The target is a GNAT family acetyltransferase from Lachnobacterium bovis.

Target sequence: MLSYDDALNLNYYKKTTFTGWMQNMRFKIAKETNENDEDVFHAWIWQGPYIFALAPKDSFLEHFEPFNEDGRRATVDWINTEFEKNPLFYDKKICR

Starting antibody Fv, numbered sequentially along each chain: VH: QVQLQESGGGLVNLGGSMTLSCVASGFGRFYRSESWVRQTPEKTLELVAAIDREDGITYYPDTLKGRVTISRDNAKKTLYLQMSSLNFEDTALYYCARTNLRLNAIDYWGQGTTVTVSS VL: DIELTQSPPSLPVSLGDQVSISCRSSQSLSNPFGVNYLHWYLQKPGQSPKLVIYKASNRASGVPDRFSGSGSGTDFTLKISRVAAEDLGLYFCSQSFSDLPTFGSGTKLEIK

All structures and effects on binding described here are computed predictions, not measurements.

## VH N100H

Predicted affinity is much lower with VH N100H than for the starting design, which serves as the template. The original asparagine in CDR-H3 only grazes target E35. The mutant cannot be placed reliably on the target, so its contacts offer no explanation, and it is set aside.

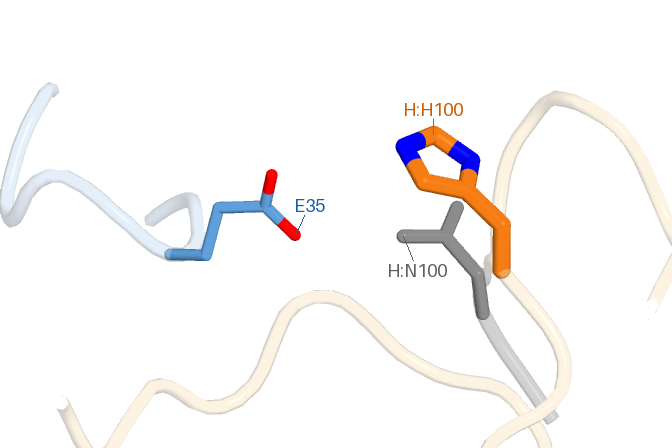
VH N100H beside target E35, with the old side chain in gray, the new one in orange and the target in blue. Here and below, any dashes link polar atoms that lie close in one sampled model; some don't hold up in repeat predictions, and the text doesn't count them.

## VL F33L

VL F33L comes out far behind in the prediction and is dropped. This CDR-L1 phenylalanine rests against a hydrophobic patch formed by target I45, F60, L61 and F89. A smaller leucine may cover the patch less well, although the mutant's binding position is too uncertain to show this.

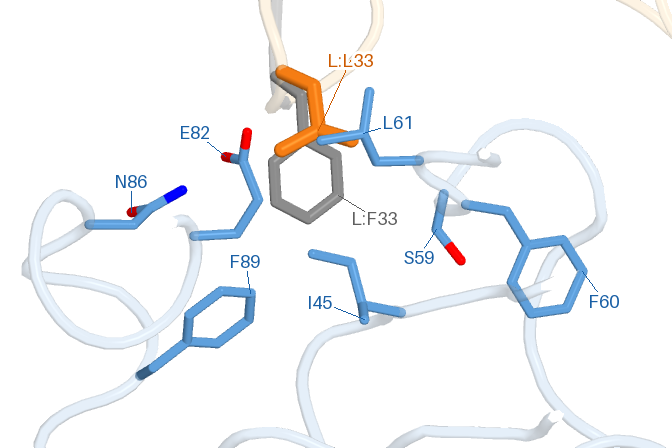
VL F33L laid onto the earlier design's pose, near target residues including I45, F60, L61 and F89.

## VL F97L

The replacement VL F97L, in CDR-L3, is expected to enhance affinity. Both side chains lie against target D58, so no new partner explains the gain. A compact leucine may simply fit beside this charged loop residue more easily than a bulky ring. The mutant becomes the template.

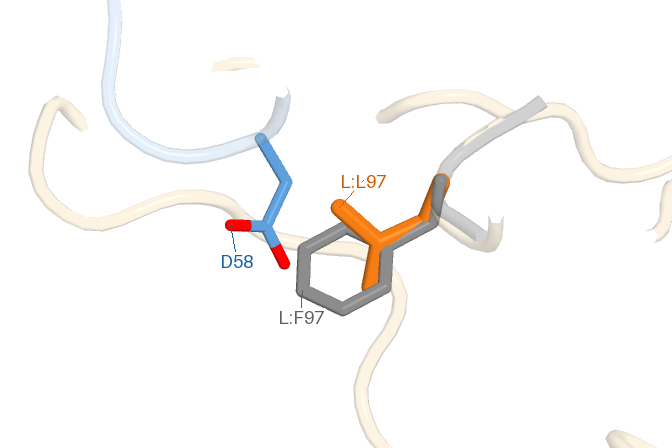
VL F97L next to target D58.

## VH N100H+Y108W

With VH N100H+Y108W, predicted affinity is higher, and both CDR-H3 replacements join the template. Where the asparagine hardly reached target E35, the histidine presses against it and forms a hydrogen bond. The tryptophan also meets E35, whereas the tyrosine had no lasting target contact. Meanwhile, VH F30 loses its contact with E35.

The two rings plausibly hold the glutamate together. Neither can take sole credit, since Y108W is not tested alone, and N100H by itself fared badly in the starting design.

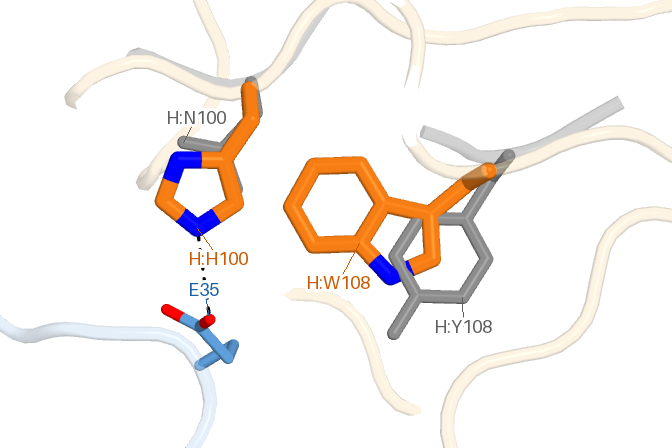
VH N100H+Y108W with target E35.

## VH R29T

VH R29T leaves predicted affinity about the same. Neither arginine nor threonine holds a consistent target contact at this CDR-H1 position, which may be why removing a long, positive side chain matters so little. The template keeps its arginine.

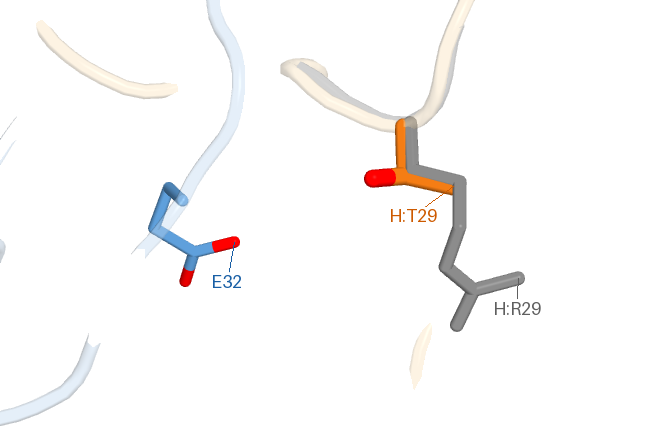
VH R29T shown with target E32.

## VH E54D

The CDR-H2 mutant VH E54D comes out ahead in the prediction and is carried forward. The side chain keeps its negative charge and shortens by one methylene group, and neither version engages the target steadily.

Its neighbour VH R53, however, regains a salt bridge to target E32 that was present in the starting design but had since lapsed. The benefit is therefore likely to be indirect, with aspartate perhaps helping the loop to orient that arginine.

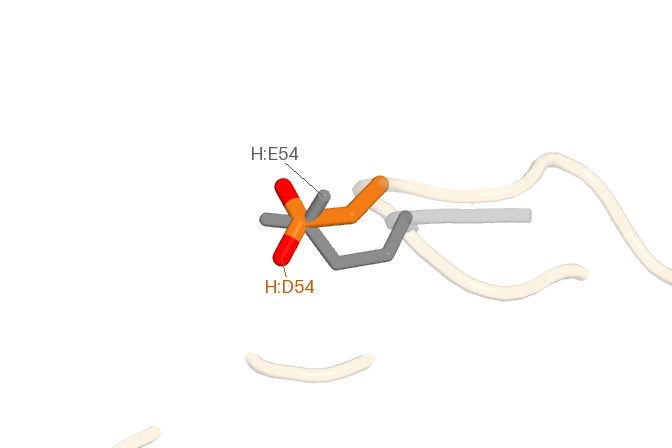
VH E54D, with no target residue close enough to be drawn.

## VH F30R

VH F30R is expected to reduce affinity sharply and is not kept. In the template, this CDR-H1 phenylalanine nestles among target E32, T33, N34, V40 and F64. No dependable binding geometry emerges for the mutant. Despite the acidic residues nearby, a flexible, charged arginine is probably a poor substitute for a flat, nonpolar ring against V40 and F64.

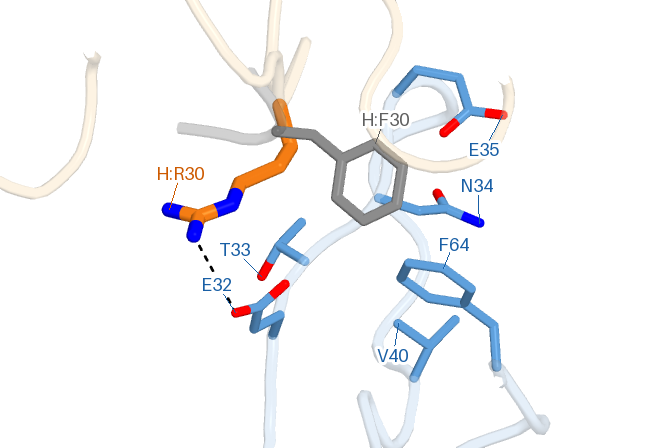
VH F30R among target E32, T33, N34, E35, V40 and F64.

## VH I57K+A105G

The prediction puts VH I57K+A105G roughly level with the template, so neither replacement is adopted. VH position 57 lies in CDR-H2 and position 105 in CDR-H3, and neither makes a persistent target contact before or after. The added positive charge apparently finds no partner on the target.

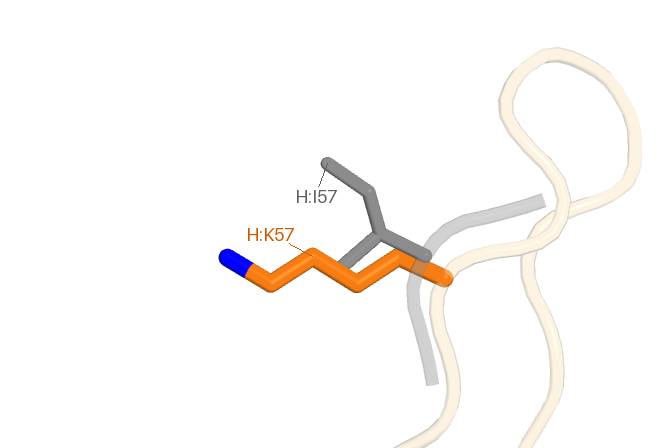
VH I57K, with no target residue near enough to show.

## VH L101A

Predicted affinity is far lower for VH L101A, and the template retains leucine. This CDR-H3 side chain fits against target E32, H42 and F64, while alanine merely brushes target E62 and F64.

The losses spread to other loops. Target E32 loses both its packing with VH F30 and its salt bridge with VH R53, and VH Y59 no longer forms a hydrogen bond to target K57. This suggests that the leucine's bulk both fills its own site and helps seat the surrounding loops.

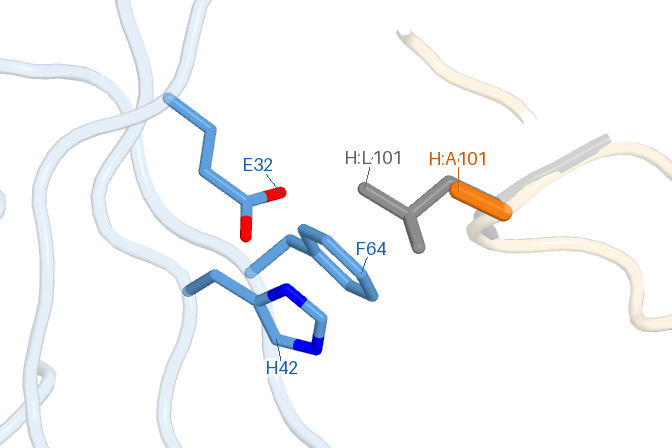
VH L101A facing target E32, H42 and F64.

## VH H100E+W108R

VH H100E+W108R falls far behind the template in the prediction and is discarded. The glutamate gives up the histidine's hydrogen bond and packing with target E35, while the arginine trades the tryptophan's packing for a salt bridge to that same residue.

The new ion pair does not appear to make up for what is lost. Repulsion between VH E100 and target E35 may contribute, but this mutant cannot separate the effects of the two replacements.

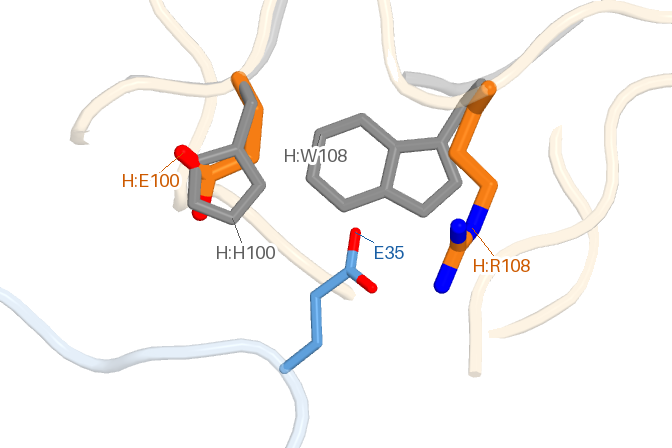
VH H100E+W108R beside target E35.

## VL F33L on the current template

In this background, VL F33L is expected to reduce affinity, so phenylalanine stays. The leucine still reaches target F60, L61 and F89 but loses the ring's contact with I45. Together with the earlier F33L mutant, this suggests that hydrophobic character alone is insufficient, and that the patch favors the reach and broad face of the ring.

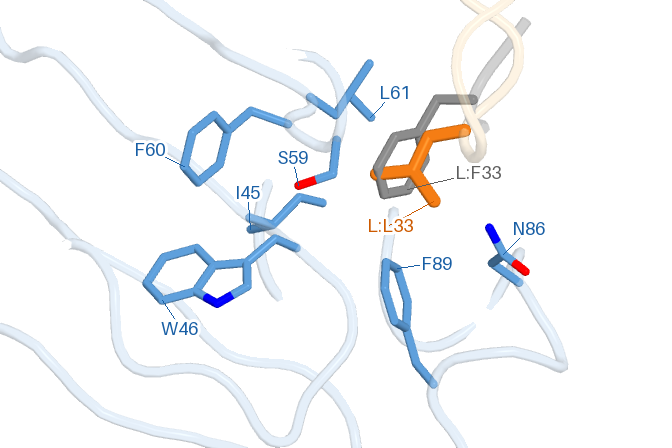
VL F33L with nearby target residues, including I45, W46, F60, L61 and F89.

## VH F30Y

VH F30Y gives a much lower predicted affinity and is rejected. Tyrosine keeps the contacts with target E32, T33 and N34 and adds E35, but loses V40 and F64. VH H100 also stops packing against target E35.

The only chemical difference is a hydroxyl group, which seems to shift the ring from the hydrophobic residues toward the polar loop. As with arginine at this position, added polarity and length appear to be poorly tolerated.

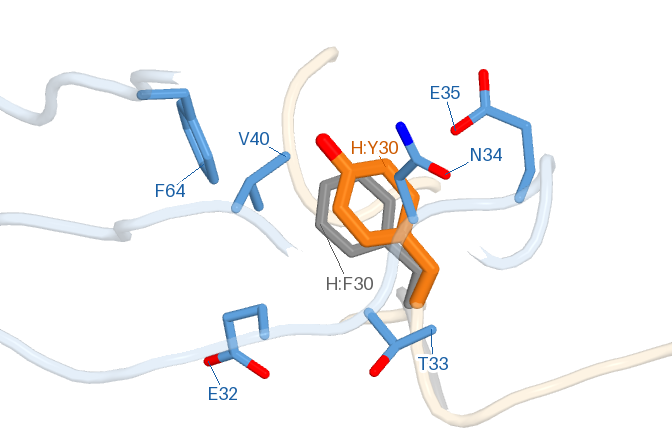
VH F30Y alongside target E32, T33, N34, E35, V40 and F64.

## VH A105G

On its own, VH A105G makes no appreciable difference to predicted affinity. Neither alanine nor glycine has a stable target contact at this point in CDR-H3. The methyl group looks dispensable, in agreement with the earlier double mutant, and the template is left as it is.

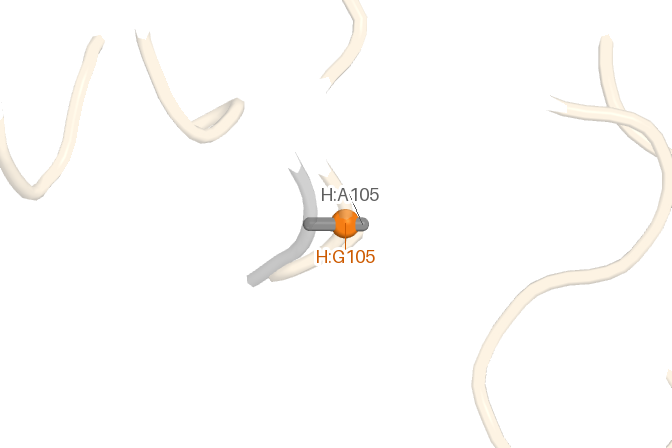
VH A105G, with no target residue within drawing range.

## VH H100K

A large reduction in affinity is expected from VH H100K, so histidine is retained. Lysine still lies against target E35, but the hydrogen bond disappears and no salt bridge takes its place. Opposite charges do not guarantee a useful pairing. With VH W108 present, the shorter, more rigid histidine probably offers a better-placed hydrogen bond donor.

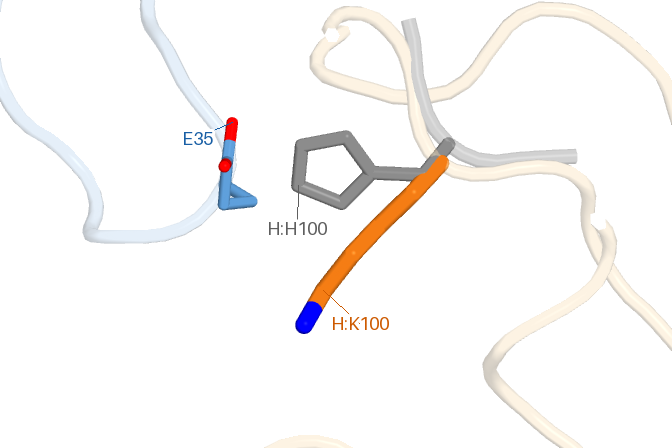
VH H100K next to target E35.

## VH R29T on the current template

VH R29T again comes out about even in the prediction and is not taken up. The arginine has no steady partner on the target, and the threonine now makes only glancing contact with target T33. So light a touch seems to add little.

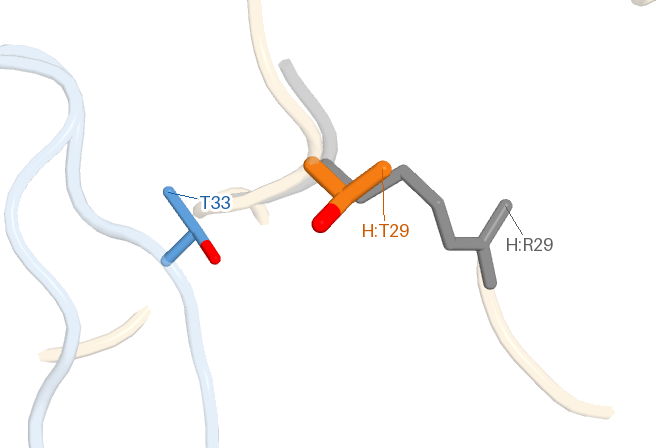
VH R29T near target T33.

## VH D107Q

Predicted affinity is essentially unchanged by VH D107Q, and the template keeps aspartate. Neither side chain contacts the target consistently from this CDR-H3 position. Removing a negative charge might seem helpful against a site rich in acidic residues, but this one is presumably too peripheral to matter.

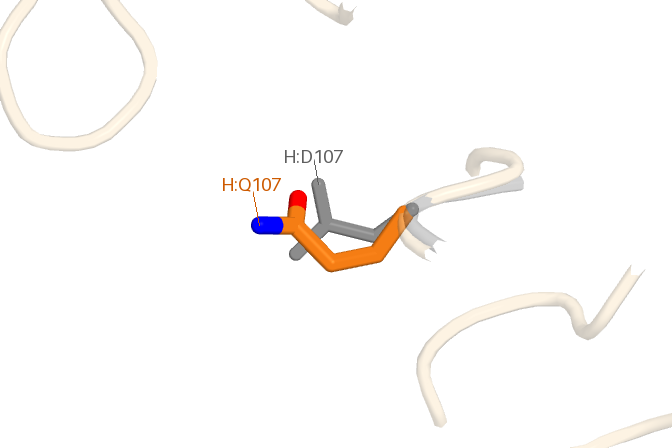
VH D107Q, with no target residue close enough to appear.

## Final design

The best design carries VL F97L and VH E54D+N100H+Y108W. Its predicted affinity is much higher than that of the starting design, and its interface is modelled with confidence.

Final sequences: VH: QVQLQESGGGLVNLGGSMTLSCVASGFGRFYRSESWVRQTPEKTLELVAAIDRDDGITYYPDTLKGRVTISRDNAKKTLYLQMSSLNFEDTALYYCARTHLRLNAIDWWGQGTTVTVSS VL: DIELTQSPPSLPVSLGDQVSISCRSSQSLSNPFGVNYLHWYLQKPGQSPKLVIYKASNRASGVPDRFSGSGSGTDFTLKISRVAAEDLGLYFCSQSLSDLPTFGSGTKLEIK

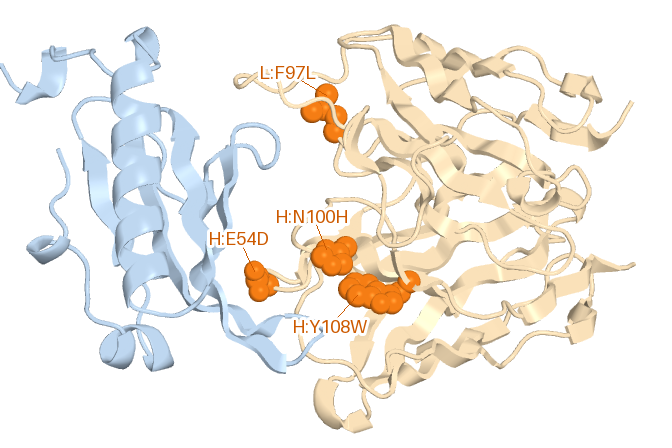
The whole final complex, with the target in pale blue, the binder in pale orange and the side chains that differ from the start as orange spheres.

## What the target wants from a binder

The predictions favor closely fitted nonpolar side chains at VH 30, VH 101 and VL 33. VH F30 and L101 share the surface around target E32 and F64, where VH R102 also touches F64, while VL F33 covers target I45, F60, L61 and F89. Beside target D58, leucine is preferred to phenylalanine at VL 97. At target E35, the favored arrangement is VH H100 together with W108, which combines a hydrogen bond with ring packing.

Polar contacts complete the modelled interface, although their importance is not tested by direct replacement. VH R32 and R53 pair with target E62 and E32, respectively, and VH D52, D55 and Y59 engage target K57. VL N31 bonds to the backbone of target F60, next to where VL P32 rests on target S59. Aspartate is favored over glutamate at VH 54, possibly because it supports VH R53.

The predictions argue against shrinking VH L101 or VL F33, making VH F30 more polar, or exchanging the rings around target E35 for charged side chains. The replacements tried at VH 29, 57, 105 and 107, which make little or no target contact, bring no expected gain in affinity.